# Reading the interface of a minibinder against a RelE/ParE toxin

A cysteine marks one edge of this binding site, on a helical face bordered by glutamate-bearing loops. The target is a type II toxin-antitoxin system RelE/ParE family toxin from Bacteroidia, and the binder is a 74-residue minibinder. All structures and outcomes here are computational predictions, not assay results.

Target sequence: MSGFVLKEIEEIKGSKYDFYKLEIDGNCAFDEFENKICSNKQHLSEFTTLLSYAQHYANGERIPDKKLKPIYLKIKDVSTFEFRSKHLRIYFFCTSSNPDRIIALCGYKNRQKSDISSLTSIVKRYLID

Starting binder: MELSEEEMIKAIAKRVEEYDAASEEYFSFVHVGYYFFKKRGNEEEFLEYIKKSVKERYPENAEEYIKRIEKVVK

Structure prediction before any mutation:
Amino acid sequence: MSGFVLKEIEEIKGSKYDFYKLEIDGNCAFDEFENKICSNKQHLSEFTTLLSYAQHYANGERIPDKKLKPIYLKIKDVSTFEFRSKHLRIYFFCTSSNPDRIIALCGYKNRQKSDISSLTSIVKRYLID
Amino acid sequence: MELSEEEMIKAIAKRVEEYDAASEEYFSFVHVGYYFFKKRGNEEEFLEYIKKSVKERYPENAEEYIKRIEKVVK
């Protein structure tokens, strides 16, 4: 049985919504990606920007369409979204039964098709767990 | 291969400094930066860098902005 754990993200504090990062069997995609981008100044700056978008979102503030887009995964009662920068993506979802926002995956723009496939699998597994 | 602590602080601080300290965006980025560095044990070094920057860029408003910075990291 897979271990799915939601952990708080201290960088993202908001008055309207809570963001959580998803840990699967002790592995957290958010944390792993955060460590991975620390070798590149541009990606580090972009990651910080994406976290600021999430903080504004969590306060109930609007995010421009080019910076936040919905993703259609064809999964009932799930809304999925991506925060966007030039090179990076942060993917999150919420369910109709729980308004919390769950960051399930982060990645590079040029891996997006593969990442969306992984995201679909993660969301389906989360719903069964 | 990882950037040094100093390089990371400067990169994130540069992103913060793209906003005027009168703006809410400035303090949003300060909060994000603080907790990013807290996980690495470097949050106080980041804060000192940002406070020094505020004193240099906004000498007349520095006390006010530093108080706000301290509020967004509590």

Each candidate carries substitutions in the binder and is compared with the parent, the best design so far.

## 1. E2S and K39E

Do E2S and K39E make the binder–target association less stable?

Result: Yes, predicted association is far less stable, with no reliable pose.

The binder's loop residue Glu2 only grazes the target, but its Lys39, on helix 2, forms salt bridges with target Glu11 and Glu34. Reversing that charge plausibly turns attraction into repulsion, though the substitutions are not separated.

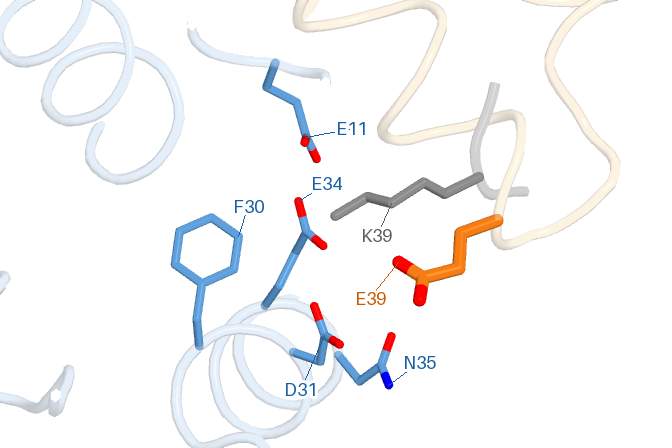
K39E near target Glu11 and Glu34, with the old side chain gray, the new one orange and target residues blue. These views use one predicted model apiece and draw its polar contacts as dashes; the description keeps to bonds found in a majority of the models.

## 2. I12R

Is the I12R variant predicted to strengthen or weaken binding?

Result: Predicted to weaken it greatly.

Ile12, on the binder's helix 1, rests against target Leu44. With arginine, no credible complex emerges, probably because a long, charged side chain suits this hydrophobic contact poorly.

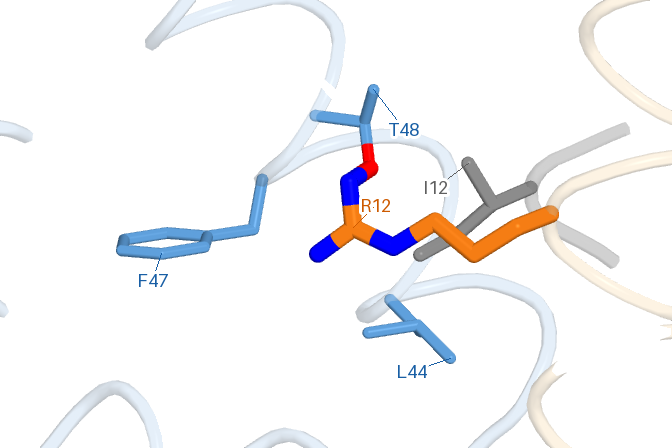
I12R beside target Leu44, Phe47 and Thr48.

## 3. F29T, V32F and K39N

What happens to affinity when F29T, V32F and K39N are introduced?

Result: Predicted affinity falls sharply, and the binder finds no dependable pose.

In the parent, Phe29 covers target Thr48, Thr49 and Ser52, while Val32 meets target Thr48 and Leu51. Shrinking the first, enlarging the second or removing the charge of binder Lys39 could each be responsible.

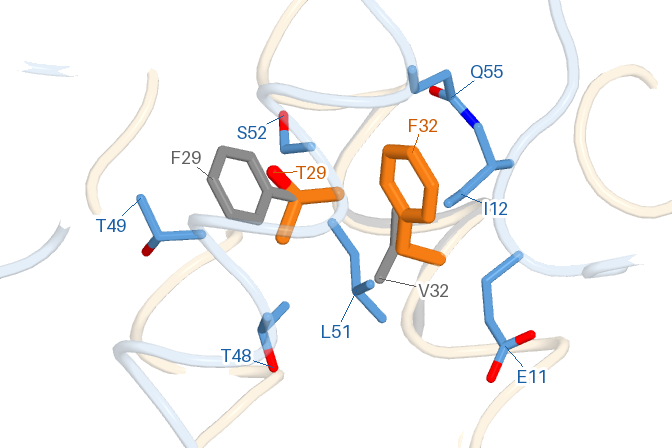
V32F and F29T, laid onto the parent's pose, near target Thr48, Leu51 and Ser52.

## 4. L3Y

Does L3Y make the association less stable?

Result: Yes, far less stable in the prediction.

The binder's loop residue Leu3 nestles against target Cys38, Ser39 and Lys41, with a backbone-to-backbone hydrogen bond to the cysteine. Tyrosine leaves the pose unresolved, perhaps because its ring is too bulky for so close an approach.

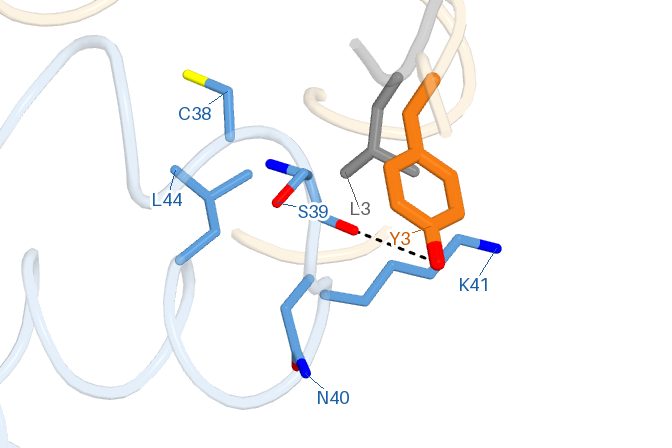
L3Y beside target Cys38, Ser39 and Lys41.

## 5. F29L

Is F29L predicted to strengthen or weaken binding?

Result: Predicted to strengthen it, so this candidate becomes the parent.

Leucine keeps the contacts with target Thr48 and Ser52 but gives up Thr49. Lost contact does not itself explain a gain; these small, polar residues may simply accommodate a large hydrophobic ring poorly.

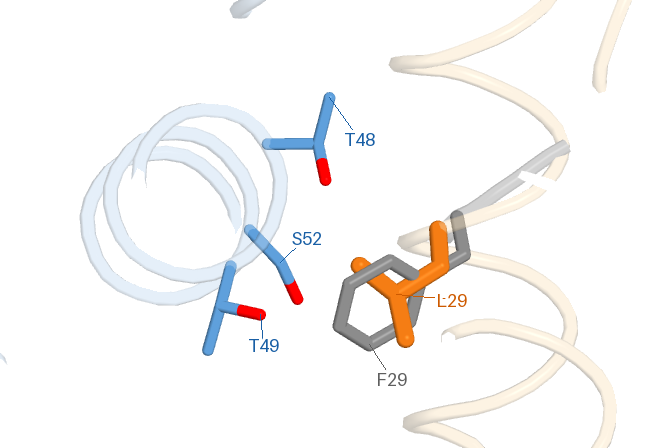
F29L facing target Thr48, Thr49 and Ser52.

## 6. L29F, H31R and Y35R

What happens to affinity with L29F, H31R and Y35R?

Result: Predicted affinity falls steeply.

Binder Phe29 regains target Thr49, and Arg35 lies against target Glu10 and Glu11 as tyrosine did. Binder His31 had hydrogen-bonded to those glutamates' backbone and to target Gln55, whereas Arg31 only brushes target Lys13 and Gln55. Binder Ser28 also loses its bond to Gln55. Restoring phenylalanine undoes an earlier gain, but any of these substitutions may contribute.

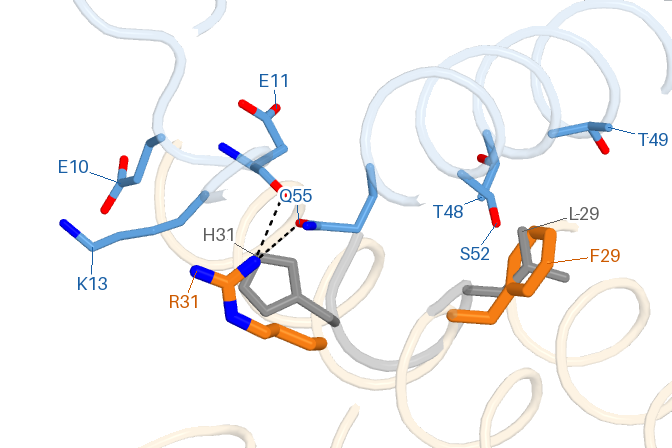
H31R and L29F with target Glu10, Glu11, Thr49 and Gln55.

## 7. L29H

Does L29H make the association less stable?

Result: No, predicted association becomes more stable, and His29 is carried forward.

Histidine retains leucine's contacts with target Thr48 and Ser52, then reaches Thr49 and hydrogen-bonds to it. A compact, polar ring seems a better match for this hydroxyl-rich surface than leucine or phenylalanine.

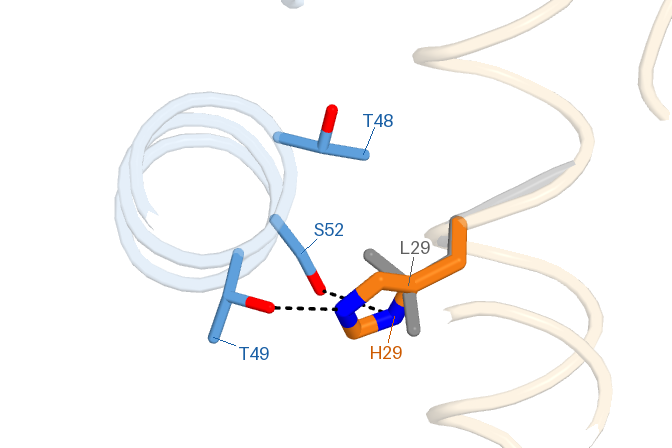
L29H facing target Thr48, Thr49 and Ser52.

## 8. F36R and K39H

Are F36R and K39H predicted to strengthen or weaken binding?

Result: Predicted to weaken it severely, leaving no convincing pose.

Phe36, on the binder's helix 2, sits against target Glu34, Cys38 and Leu44. Arginine puts charge into that largely nonpolar contact, while a mostly neutral histidine is unlikely to replace the salt bridges of binder Lys39. Either could be costly.

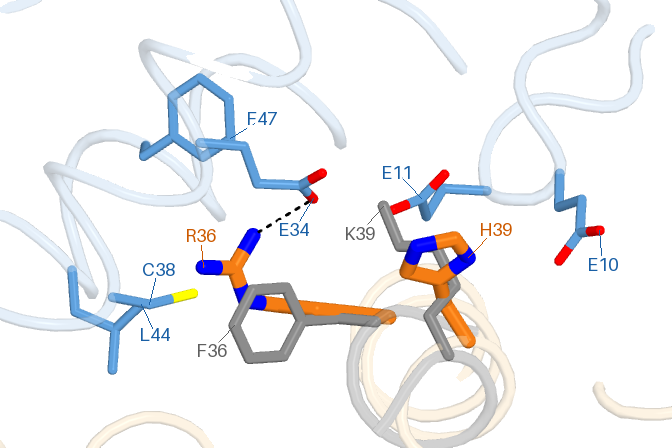
F36R and K39H near target Glu11, Glu34, Cys38 and Leu44.

## 9. E2S and S28T

What happens to affinity when E2S and S28T enter the binder?

Result: Predicted affinity drops a long way.

Binder Ser28 hydrogen-bonds to target Ser52 and Gln55. Threonine touches both but bonds to neither, perhaps because its methyl group misorients the hydroxyl. Meanwhile, binder position 2 leaves target Cys38, and Leu3 loses its backbone bond there. Both regions suffer, so the cause remains open.

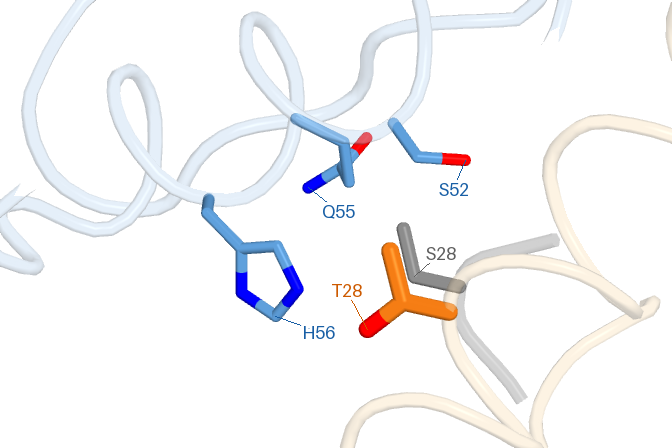
S28T beside target Ser52, Gln55 and His56.

## 10. S28A

Does S28A make the association less stable?

Result: Yes, it is predicted to be much less stable.

Alanine still touches target His56 but cannot make serine's hydrogen bonds to target Ser52 and Gln55. This lone substitution suggests that a well-placed hydroxyl matters here.

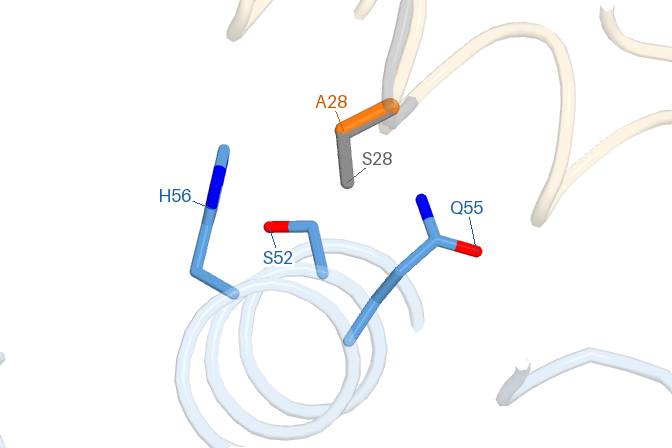
S28A beside target Ser52, Gln55 and His56.

## 11. L3Y, E7L and E24D

Is the variant with L3Y, E7L and E24D predicted to strengthen or weaken binding?

Result: Predicted to weaken it greatly.

None of the new residues holds a lasting contact. The binder's Glu7 and Glu24 only skimmed target Lys41 and His56, respectively, but its Leu3 gripped the Cys38 region. Given candidate 4, L3Y is the likeliest cause.

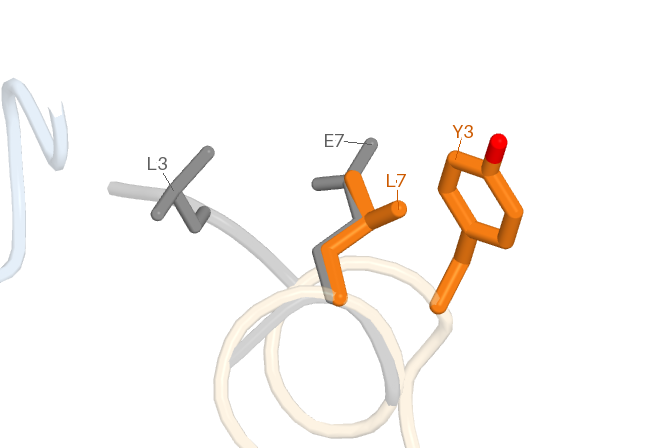
L3Y and E7L, with the old binder laid onto the new pose and no target residue near enough to draw.

## 12. H29F and H31R

What happens to affinity with H29F and H31R?

Result: Predicted affinity falls sharply.

Binder Phe29 covers the same residues as histidine but cannot hydrogen-bond to target Thr49. Binder Arg31 bonds to the backbone of target Glu10 in place of Glu11, and brings its charge near target Lys13. Earlier candidates cast suspicion on phenylalanine, without yet clearing arginine.

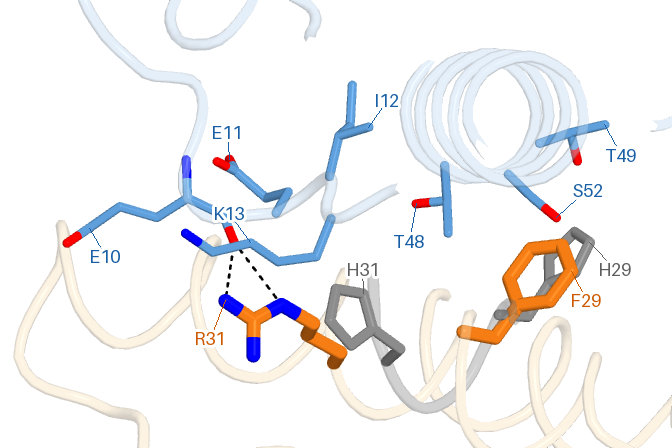
H31R and H29F with target Glu10, Glu11, Lys13 and Thr49.

## 13. A11T and H31R

Do A11T and H31R make the association less stable?

Result: No, predicted association becomes more stable, and both pass into the parent.

On the binder's helix 1, Thr11 keeps alanine's contact with target Lys41 and adds Leu44. Binder Arg31 hydrogen-bonds to the backbone of both target Glu10 and Glu11, where histidine reached only Glu11. The credit cannot be divided, but arginine is evidently acceptable here, which points toward Phe29 as a liability in candidates 6 and 12.

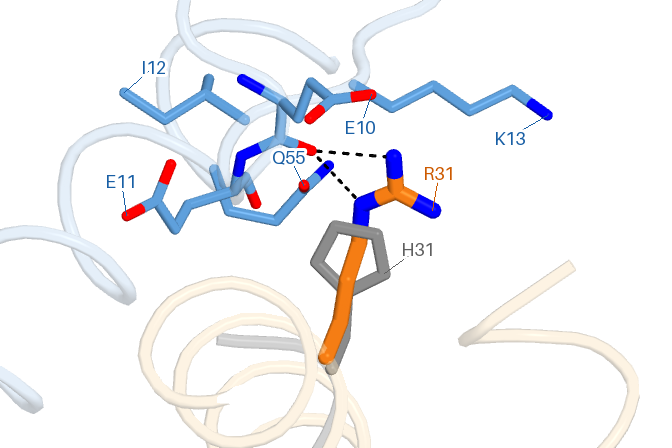
H31R beside target Glu10, Glu11, Lys13 and Gln55.

## 14. E25I

Is E25I predicted to strengthen or weaken binding?

Result: Neither; predicted binding stays about the same, and the parent stands.

Glu25, on the binder's helix 2, hardly reaches the target, whereas isoleucine leans on target Tyr53 and His56. However, binder Ser28 and His29 lose their hydrogen bonds to target Ser52 and Thr49, respectively. The gains and losses may cancel.

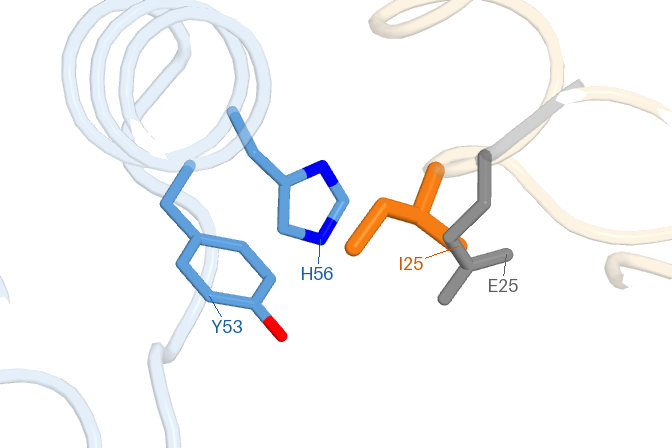
E25I beside target Tyr53 and His56.

## 15. Y19Q, E25I and Y35G

What happens to affinity when Y19Q, E25I and Y35G are introduced?

Result: Predicted affinity rises, and all three are carried forward.

Binder Ile25 rests on target His56, and the same hydrogen bonds vanish as in candidate 14. The binder's loop residue 19 loses its faint touch on target Thr49, and Gly35 gives up most of tyrosine's contact with target Glu10 and Glu11. Elsewhere, binder Thr11 gains target Ser45 and Ile12 gains target Thr48.

Since E25I alone changes little, removing one or both tyrosines may help the binder settle, though the contacts offer no clear explanation.

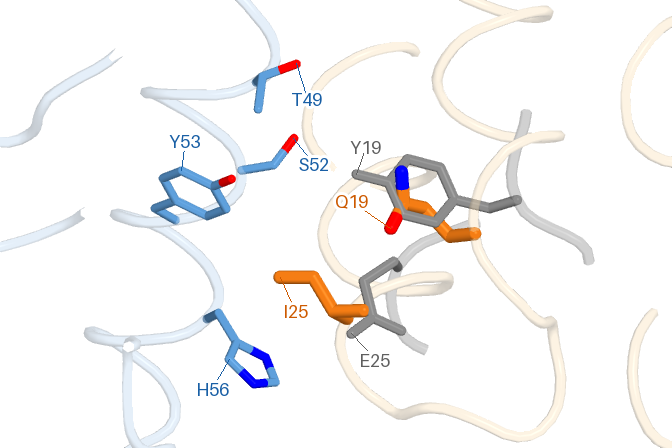
E25I and Y19Q with target Thr49, Tyr53 and His56.

## 16. T11N, S28W and V32A

Do T11N, S28W and V32A make the association less stable?

Result: Yes, far less stable in the prediction.

Binder Asn11 hydrogen-bonds to target Ser45 but leaves Lys41. Binder Trp28 reaches target Glu61 but lacks the bond that serine now makes to target His56. Binder Val32 had spanned target Glu11, Thr48, Leu51, Ser52 and Gln55; alanine keeps only Leu51. Hollowing out this central contact plausibly hurts, though no substitution is isolated.

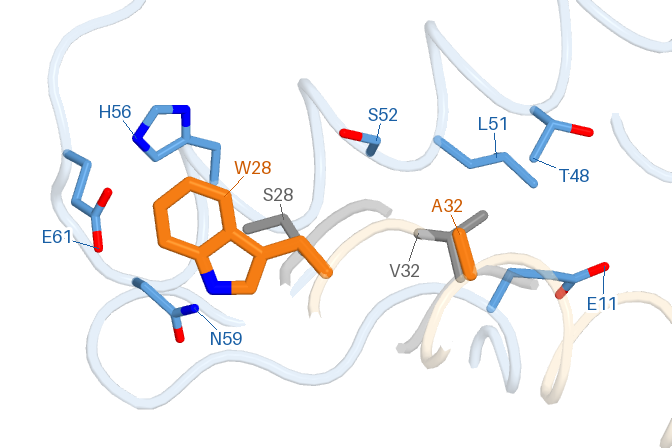
V32A and S28W with target Thr48, Leu51, His56 and Glu61.

## 17. I12T and F36L

Are I12T and F36L predicted to strengthen or weaken binding?

Result: Predicted to weaken it.

Binder Thr12 scarcely reaches target Leu44 and Thr48, which isoleucine covered. Binder Leu36 keeps target Glu34 but loses Cys38 and Leu44, and the backbone bond from binder Leu3 disappears too. Together, the smaller side chains seem to underfill the hydrophobic patch.

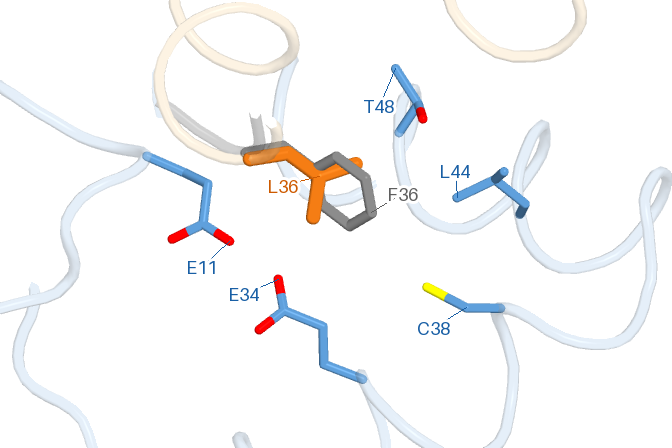
F36L near target Glu34, Cys38 and Leu44.

## 18. E2P and E24H

What happens to affinity with E2P and E24H?

Result: Predicted affinity holds roughly steady, so the parent is retained.

Binder His24 replaces a like-charge encounter with target Glu61 by a hydrogen bond, while Pro2 loosens the contact with target Cys38. These effects may offset each other, or both peripheral positions may matter little.

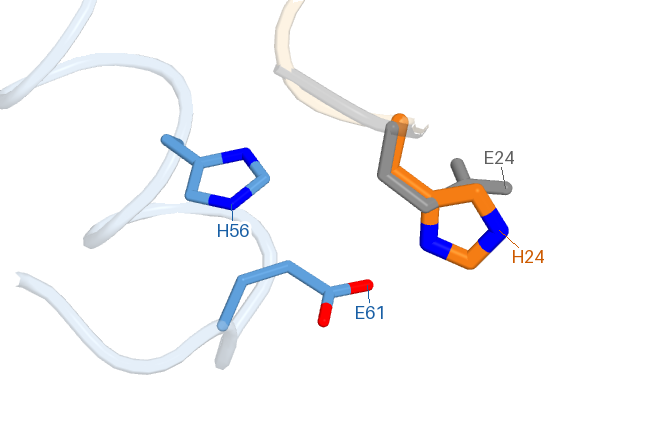
E24H beside target His56 and Glu61.

## What this target wants from a binder

The best design is candidate 15, carrying A11T, Y19Q, E25I, F29H, H31R and Y35G relative to the start. It is predicted to bind far better, with a confidently modelled interface.

Final binder: MELSEEEMIKTIAKRVEEQDAASEIYFSHVRVGYGFFKKRGNEEEFLEYIKKSVKERYPENAEEYIKRIEKVVK

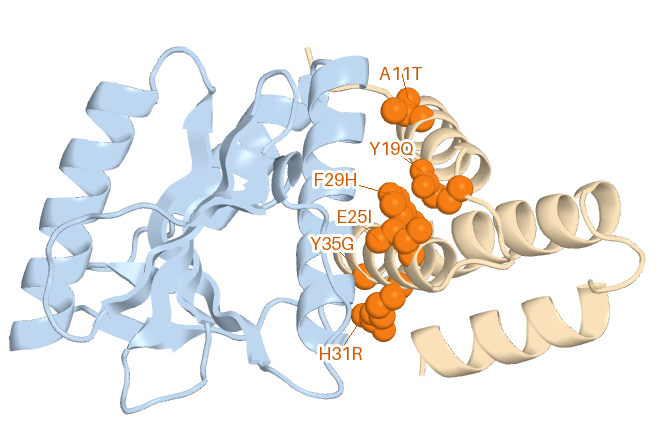
The whole final complex, target pale blue and binder pale orange, with side chains that differ from the start as orange spheres.

Around target Cys38 and Leu44, the predictions favor well-fitted hydrophobic side chains: the binder's Leu3, with its backbone hydrogen bond, alongside Met8, Ile12 and Phe36, with Thr11 at the rim.

Along the target helix from Thr48 to His56, they favor valine at binder position 32, a small hydroxyl-bearing serine at 28 and histidine at 29, while binder Arg15 hydrogen-bonds to target Thr49. The binder's His29 eventually loses its own bond to that threonine, so the bond appears dispensable.

Facing the target's Glu10, Glu11 and Glu34, they favor positive charge, supplied by the binder's Arg31, Lys38 and Lys39.

The clearest things to avoid in the binder are tyrosine at 3, arginine at 12, alanine at 28 and phenylalanine at 29. With less certainty, because those substitutions come in groups, the predictions also disfavor resizing Val32, replacing Phe36 and removing the positive charge of Lys39.